Antibody variants against a Streptomyces aldolase/citrate lyase family protein

The target is a Streptomyces aldolase/citrate lyase family protein, or possibly one domain of it: MTSETRENGLSTTPLTWLYVPGDRPARVEKALSAGADVVLVDLEDAVASDGKEYARAAVVELLSEPVPVPVHVRVNHLDGPWGAHDVAALAGLPHLSGLRLPKSRGPEDVRRAAVACGGAPVPELYPILE

The starting antibody Fv, numbered sequentially along each chain, is: VH: QVQLVQSGAEVKKPGASVKVSCKASGYTFTSHKINWVRQAPRQGLEWMGMINPSNGETRYAQKFKDRVTMTRDTSTSTVYMELSSLRSEDTAVYYCARQRYREYAIRMVYWGQGTLVTVSS VL: DIVMTQTPLSLSVTPGQPASISCRSSESLVDSDGDDQLYWYLHKPGQPPQLLIYLVSIRYSGVPDRFSGSGSGTDFTLKISRVEAEDVGVYYCMQGLEYPLTFGGGTKVEIK

Structure prediction before any mutation:
Amino acid sequence: MTSETRENGLSTTPLTWLYVPGDRPARVEKALSAGADVVLVDLEDAVASDGKEYARAAVVELLSEPVPVPVHVRVNHLDGPWGAHDVAALAGLPHLSGLRLPKSRGPEDVRRAAVACGGAPVPELYPILE
Amino acid sequence: QVQLVQSGAEVKKPGASVKVSCKASGYTFTSHKINWVRQAPRQGLEWMGMINPSNGETRYAQKFKDRVTMTRDTSTSTVYMELSSLRSEDTAVYYCARQRYREYAIRMVYWGQGTLVTVSS
Amino acid sequence: DIVMTQTPLSLSVTPGQPASISCRSSESLVDSDGDDQLYWYLHKPGQPPQLLIYLVSIRYSGVPDRFSGSGSGTDFTLKISRVEAEDVGVYYCMQGLEYPLTFGGGTKVEIK
């Protein structure tokens, strides 16, 4: 479980984030009820290459129904073979709260993610600068 | 919005067949499975079977196996449940319900409105 | 087939008082991941069934926290800490471990 200060700066209560691999749907379901403020479902480093398509499909299915807490999904890097497919599958899902873009280098990577949505509504995009 | 809209009420005689439709909208039709569940008067819920619209595969409860047929039409996003050799005991409200494709945490969140089928002489 | 047995068959509850419903399965509902595949539905007349709780204890979105589920293996319980008028209906447990999916016989909850 990862903790951080609320984004809007109006509260001193830390937000809690619970990180869970996207290829473990049983764990994802348990994470949703574990009391965290946000759940981050990972398709990137926590998921082996041969599990990435399964994880994508599982998280899309999860987000086809209402969820009890905000869910963010960390997609694969856009330079690799999965990232654009991840974004395209998740864009426009009504219960998705945000996409996390790994190893972002700046605004260009956000633009590339927006283009990968392919005409679907662009979700909130959160670059991860490392 | 996910919706499942079923065909209207039917009255049948014993020995006849009934075919109930369930039209899906608000999602990719082939991304989820559809269950059929019924409730006879003053009785509990009873699972009848399931269809996978992506490939047409079905699974039926043993009780109904010889009398039920579930089909789908992907061009109209509609599933059908046909029950033959009707008996008075088949009088019930019939529901379609969407099930997730993965058979982990099977749950039915979205249901059709129900179709009353009455079997009487 | 996995047989699901609910008790009691009916409950008459004073508003604001607790209610407890038992569900027992003929076989363990634990899957290969170690999770119990037990679900609770509420069925009100004239409406489709509605999901209340999945995987024993997880409340579905929008379900009030006065509903809670517990149990493991073959023995499960649904509790309503303070019954309200909108809670009237028939409650069903369901197992999702194997086909055919099977429901308990139902517990009718009514206000006295």
């Amino acid at each position: 479980m990862t903790s951080e200060t609320r984004e809007n700066g109006l509260s001193t209560t830390p937000l809690t984030w619970l990180y869970v691999p996207g290829d473990r749907p049983a764990r994802v379901e348990k994470a949703l009820s574990a009391g965290a403020d946000v759940v981050l479902v990972d398709l990137e480093d926590a998921v082996a290459s041969d599990g990435k398509e399964y994880a994508r499909a599982a998280v899309v299915e999860l987000l086809s129904e209402p969820v009890p807490v905000p869910v963010h999904v960390r997609v694969n890097h856009l330079d690799g073979p999965w990232g654009a497919h991840d974004v395209a599958a998740l864009a426009g899902l009504p219960h998705l709260s945000g996409l996390r873009l790994p190893k972002s280098r700046g605004p260009e990577d956000v633009r590339r993610a927006a283009v990968a949505c392919g005409g679907a509504p662009v979700p909130e995009l959160y670059p991860i600068l490392e | 919005q996910v919706q499942l809209v079923q065909s209207g009420a039917e009255v049948k005689k014993p020995g006849a067949s009934v075919k109930v439709s369930c039209k899906a909208s608000g999602y990719t039709f082939t991304s989820h499975k559809i269950n059929w569940v019924r409730q006879a008067p003053r009785q509990g819920l009873e699972w009848m079977g399931m269809i996978n619209p992506s490939n047409g595969e079905t699974r039926y409860a043993q009780k109904f196996k010889d009398r039920v047929t579930m089909t789908r039409d992907t061009s109209t996003s509609t599933v059908y449940m046909e029950l033959s050799s009707l008996r008075s005991e088949d009088t019930a409200v019939y529901y379609c319900a969407r099930q997730r494709y993965r058979e982990y945490a099977i749950r039915m969140v979205y249901w059709g409105q129900g179709t009353l089928v009455t079997v009487s002489s | 087939d996995i047989v699901m047995t609910q008790t009691p068959l009916s409950l008459s509850v004073t508003p604001g008082q607790p209610a407890s419903i038992s569900c027992r399965s003929s076989e363990s509902l634990v899957d290969s991941d170690g999770d119990d595949q037990l679900y609770w539905y509420l069925h009100k007349p004239g409406q489709p069934p509605q999901l209340l709780i999945y995987l024993v204890s997880i409340r579905y979105s929008g379900v009030p926290d006065r509903f809670s589920g517990s149990g493991s293996g073959t023995d499960f319980t649904l509790k309503i800490s303070r019954v309200e008028a909108e809670d009237v209906g028939v409650y069903y447990c369901m197992q999702g471990l194997e086909y055919p999916l099977t429901f308990g016989g139902g517990t009718k909850v009514e206000i006295k």

None of these antibodies has been made or assayed, so all structures and binding outcomes are predictions.

Mutant 1. With heavy-chain arginine 102 to glutamate, the predicted hold on the target loosens greatly. In CDR-H3, Arg102 lies against target Ala57, Ala58 and Glu61 and forms a salt bridge with the last. The mutant cannot be placed reliably, but replacing that attraction with repulsion is a plausible cause.

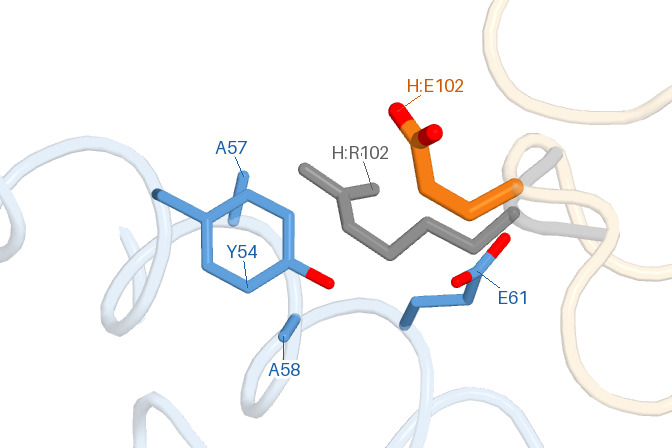
Heavy-chain arginine 102 (gray) to glutamate (orange), overlaid on the parent pose, with target Tyr54, Ala57, Ala58 and Glu61 (blue). Dashes in these pictures mark polar contacts in a single prediction; only those that persist from model to model count as bonds in the text.

Mutant 2. With heavy-chain arginine 102 to phenylalanine and tyrosine 110 to methionine, the target is predicted to be engaged less well than by the parent sequence. Phenylalanine cannot supply the salt bridge, while Tyr110 only grazes the target. The new pose is uncertain, and neither edit can be blamed alone.

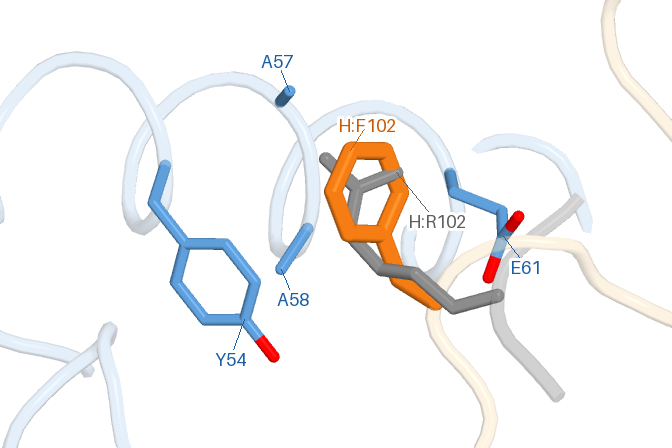
Heavy-chain arginine 102 to phenylalanine, with target Tyr54, Ala57, Ala58 and Glu61.

Mutant 3. With light-chain serine 61 to isoleucine, the modelled antibody plausibly binds better. In CDR-L2, serine touches only target Pro66, whereas isoleucine also reaches Val67 and Pro68, probably burying more of this nonpolar loop. This mutant becomes the parent sequence.

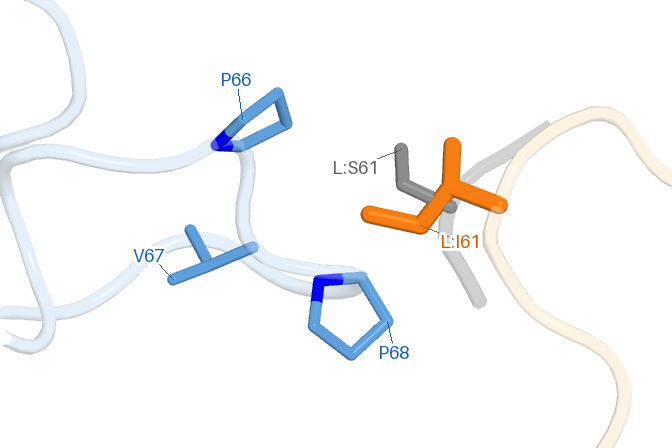
Light-chain serine 61 to isoleucine, with target Pro66, Val67 and Pro68.

Mutant 4. The binding prediction for light-chain tyrosine 60 to arginine and isoleucine 61 to serine is a large loss. Tyr60 only brushes target Pro66, while Ile61 covers Pro66 through Pro68. Giving up that cover may contribute, but no dependable pose is available to show it.

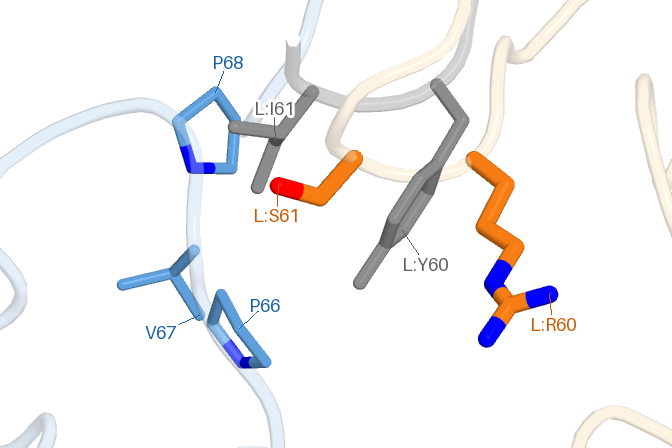
Light-chain isoleucine 61 to serine and tyrosine 60 to arginine, with target Pro66, Val67 and Pro68.

Mutant 5. With heavy-chain arginine 102 to glutamate, now alongside light-chain Ile61, the computed hold weakens sharply. A backbone hydrogen bond to target Glu61 survives, but the salt bridge and packing along that helix disappear. New contacts with target Glu29 apparently cannot compensate.

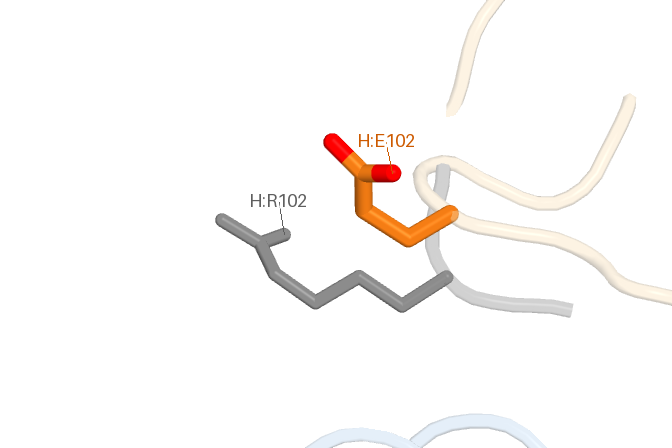
Heavy-chain arginine 102 to glutamate, with the parent overlaid on the mutant's pose.

Mutant 6. With heavy-chain arginine 102 to glutamate and light-chain serine 57 to aspartate, predicted engagement is far poorer than for the parent sequence. Ser57 has no stable contact to lose, and the mutant's pose is unresolved. The charge reversal, already costly alone, could account for the result.

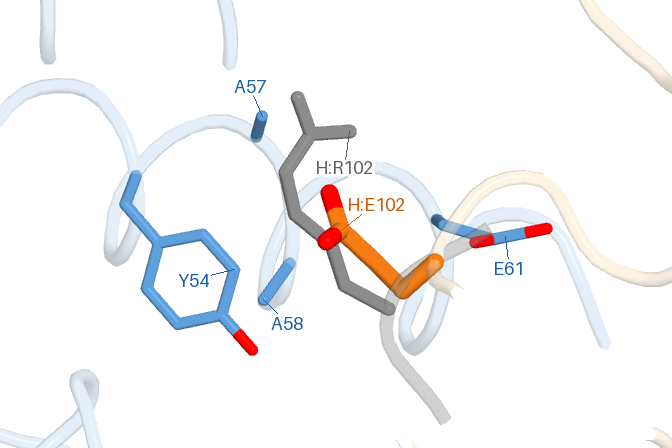
Heavy-chain arginine 102 to glutamate, with target Tyr54, Ala57, Ala58 and Glu61.

Mutant 7. With heavy-chain arginine 100 to leucine, arginine 102 to glutamate and alanine 105 to proline, plus light-chain aspartate 35 to isoleucine, the antibody is expected to bind better. Leu100 gives up a salt bridge to target Glu29 but still rests against Glu61, Leu62 and Glu65, and heavy-chain Tyr101 now hydrogen-bonds to target Glu29. Pro105 meets target Pro25 and Ala26, where alanine met Glu29. Ile35 trades a salt bridge to target Lys30 for packing against Ala26, Arg27 and Lys30. Together, these changes may outweigh placing Glu102 near the like-charged target Glu61. All four edits enter the parent sequence.

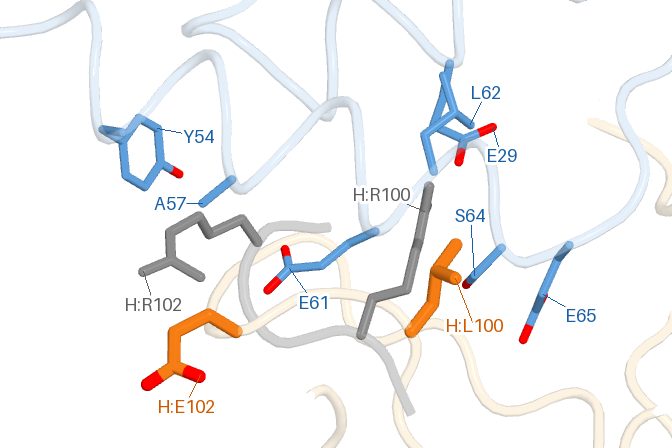
Heavy-chain arginine 100 to leucine and arginine 102 to glutamate, with target Glu29, Glu61, Leu62 and Glu65.

Mutant 8. For heavy-chain leucine 100 to arginine and glutamate 102 to arginine, the binding prediction is a loss. Arg100 forms salt bridges with target Glu29 and Glu65, but Arg102 only leans on target Tyr54, and light-chain Ile61 loses target Val67 and Pro68. The added charge pairs seem to come at the expense of packing elsewhere.

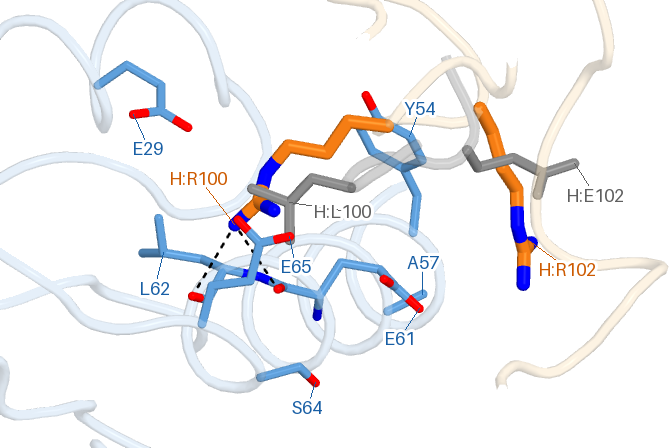
Heavy-chain leucine 100 and glutamate 102 to arginine, with target Glu29, Tyr54, Glu61 and Glu65.

Mutant 9. With heavy-chain glutamate 102 to arginine and proline 105 to alanine, plus light-chain isoleucine 35 to asparagine and tyrosine 60 to arginine, the predicted hold loosens greatly. The pose shifts, and Arg102 regains its salt bridge to target Glu61. However, Ala105 and Arg60 make no lasting contact, and Asn35 offers only a hydrogen bond to target Lys30. Lost packing around target Ala26 probably contributes.

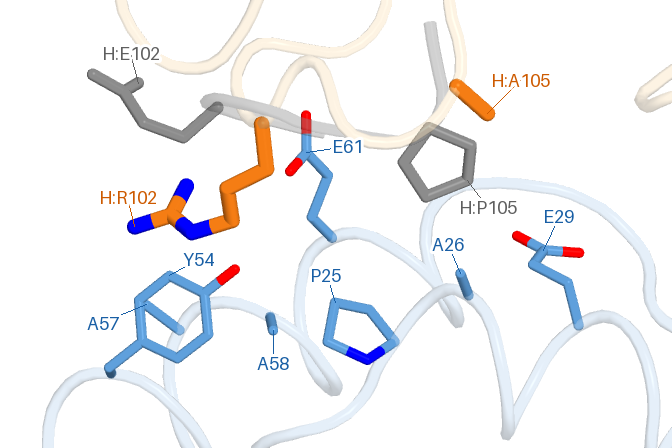
Heavy-chain glutamate 102 to arginine and proline 105 to alanine, with target Pro25, Ala26 and Glu61.

Mutant 10. With heavy-chain glutamate 102 to serine and light-chain isoleucine 58 to arginine, modelled engagement falls far below that of the parent sequence. Ser102 keeps the backbone hydrogen bond to target Glu61 without the repulsion. Ile58 fits against target Glu29, Lys30 and Ser33, whereas arginine, though it hydrogen-bonds to Ser33, brings positive charge beside Lys30, a likely penalty.

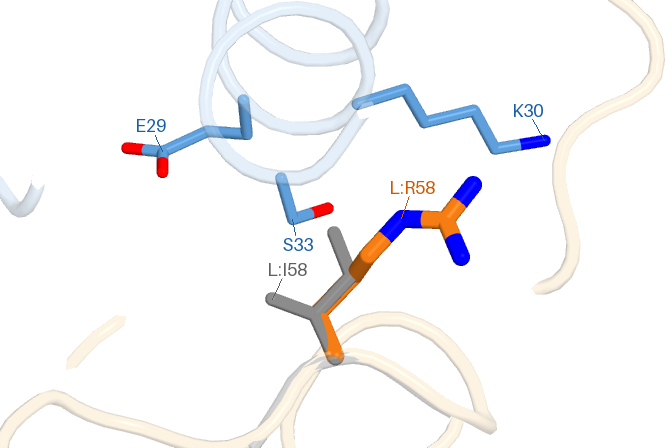
Light-chain isoleucine 58 to arginine, with target Glu29, Lys30 and Ser33.

Mutant 11. With light-chain tyrosine 60 to arginine alone, the modelled antibody plausibly binds about the same. Tyrosine skims target Glu65 and Pro66, and arginine finds no regular partner, suggesting a peripheral position. The parent sequence stays.

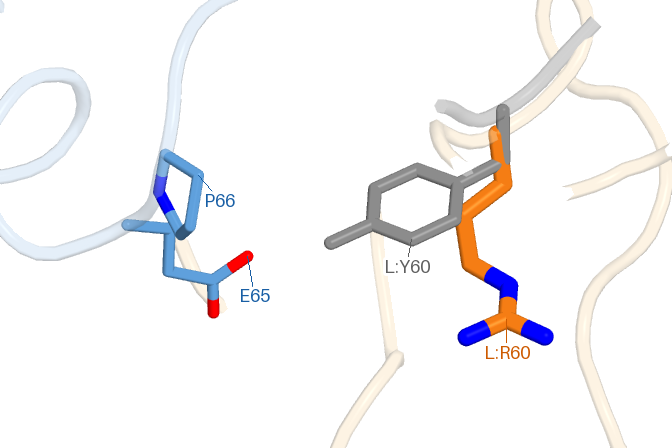
Light-chain tyrosine 60 to arginine, with target Glu65 and Pro66.

Mutant 12. The computed result for heavy-chain arginine 107 to asparagine and light-chain aspartate 33 to glutamate is a loss of binding. Glu33 preserves the salt bridge to target Arg24, but the shorter, neutral Asn107 forfeits those to target Glu29 and Glu65. That may be the cost, although neighboring contacts also rearrange.

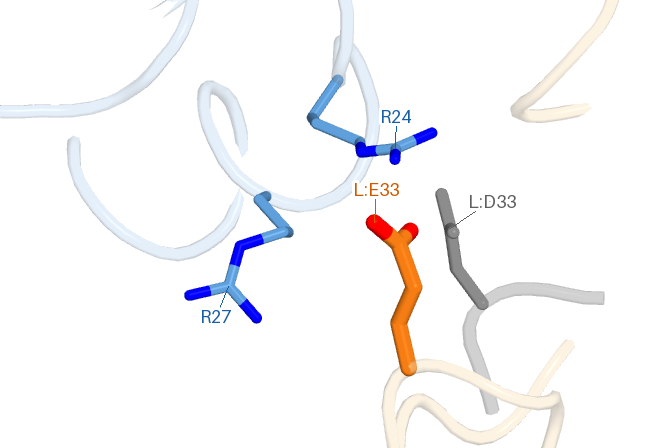
Light-chain aspartate 33 to glutamate, with target Arg24 and Arg27.

Mutant 13. With light-chain serine 57 to aspartate and tyrosine 60 to arginine, the predicted hold tightens. Asp57 forms a salt bridge with target Lys30 where serine had no stable partner. Arg60 remains unengaged and changed little alone, so the aspartate probably supplies the gain. Both edits join the parent sequence.

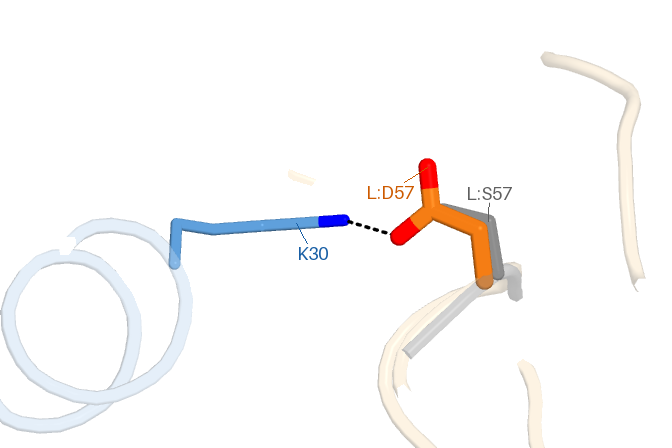
Light-chain serine 57 to aspartate, with target Lys30.

Mutant 14. With heavy-chain histidine 32 to asparagine and tyrosine 110 to arginine, plus light-chain aspartate 33 to tyrosine and isoleucine 35 to aspartate, the target is predicted to be engaged far less well than by the parent sequence. Asn32 hydrogen-bonds to target Glu61, and Arg110 pairs with target Glu65. Tyr33 loses the salt bridge to target Arg24, while Asp35 pairs with target Arg27 and Lys30 but leaves Ala26. These contacts do not readily explain so large a drop, though stripping water from new charges may be expensive.

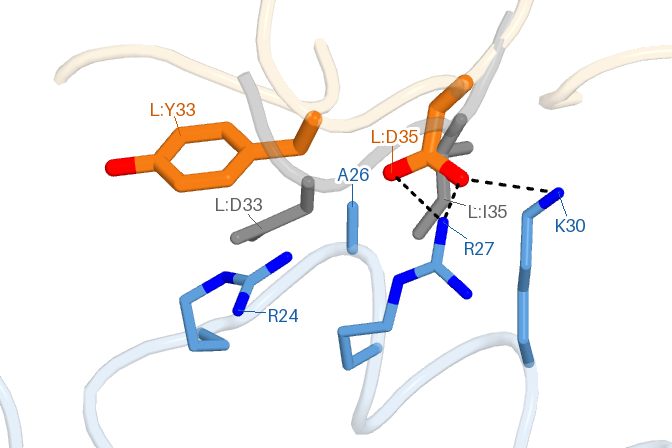
Light-chain isoleucine 35 to aspartate and aspartate 33 to tyrosine, with target Arg24, Ala26, Arg27 and Lys30.

Mutant 15. With light-chain isoleucine 58 to methionine, the antibody is expected to bind worse. Methionine keeps contact with target Lys30 and Ser33 but loses Glu29, and contacts elsewhere with target Glu61 and Val67 lapse. Both side chains are nonpolar, so isoleucine's compact, branched shape seems to matter.

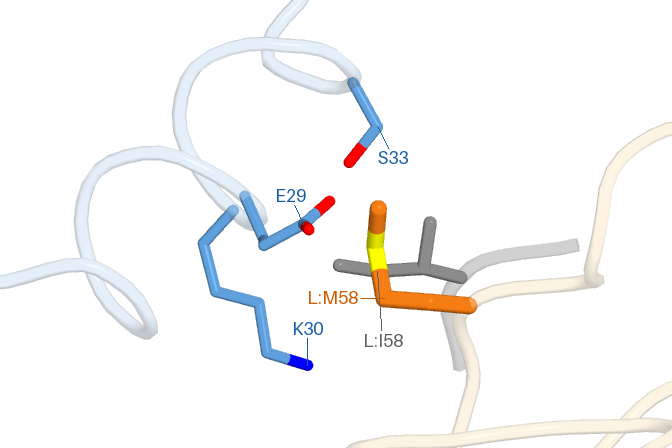
Light-chain isoleucine 58 to methionine, with target Glu29, Lys30 and Ser33.

Mutant 16. For heavy-chain tyrosine 104 to isoleucine and arginine 107 to asparagine, plus light-chain aspartate 57 to isoleucine and isoleucine 61 to tyrosine, the binding prediction is essentially no change. Heavy-chain position 104 remains marginal, the salt bridges to target Glu29 and Lys30 vanish, and Tyr61 reaches only target Pro66. In possible compensation, heavy-chain Glu102 leaves the like-charged target Glu61 and, with heavy-chain Glu103, settles against target Tyr54. These edits are not kept.

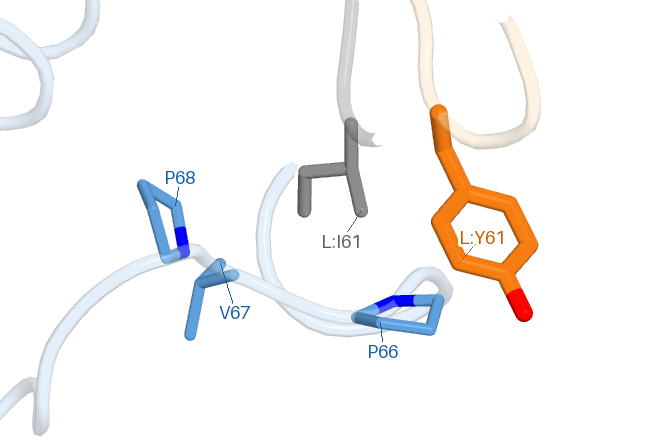
Light-chain isoleucine 61 to tyrosine, with target Pro66, Val67 and Pro68.

The best design overall is mutant 13, which has a confidently modelled interface and is predicted to bind far better than the start: VH: QVQLVQSGAEVKKPGASVKVSCKASGYTFTSHKINWVRQAPRQGLEWMGMINPSNGETRYAQKFKDRVTMTRDTSTSTVYMELSSLRSEDTAVYYCARQLYEEYPIRMVYWGQGTLVTVSS VL: DIVMTQTPLSLSVTPGQPASISCRSSESLVDSDGIDQLYWYLHKPGQPPQLLIYLVDIRRIGVPDRFSGSGSGTDFTLKISRVEAEDVGVYYCMQGLEYPLTFGGGTKVEIK

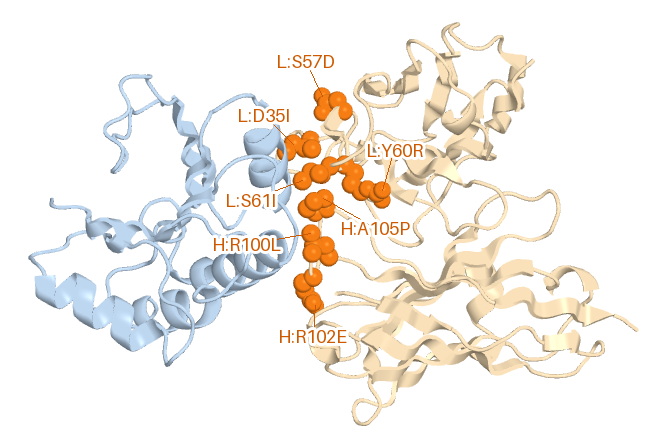
The final complex, with the target pale blue, the antibody pale orange and side chains that differ from the start as orange spheres.

Against this target, the predictions favor close nonpolar packing supported by selected charge pairs. On the light chain, they favor isoleucine at 61 for the target's Pro66 to Pro68 loop, and at 35 and 58 for its helix bearing Ala26, Lys30 and Ser33. Acidic side chains at light-chain 33 and 57 complement target Arg24 and Lys30.

On the heavy chain, the favored arrangement has Leu100 against target Glu61 and Glu65, Tyr101 spanning both target helices, Pro105 on target Pro25 and Ala26, and Arg107 paired with target Glu29. Much of this evidence comes from combined edits, so these residues are best treated as a set. Heavy-chain 102 depends on its surroundings: arginine is preferred in the starting loop, while glutamate is accommodated in the repacked interface.

The predictions discourage arginine or methionine at light-chain 58, and generally disfavor giving up established packing for additional salt bridges.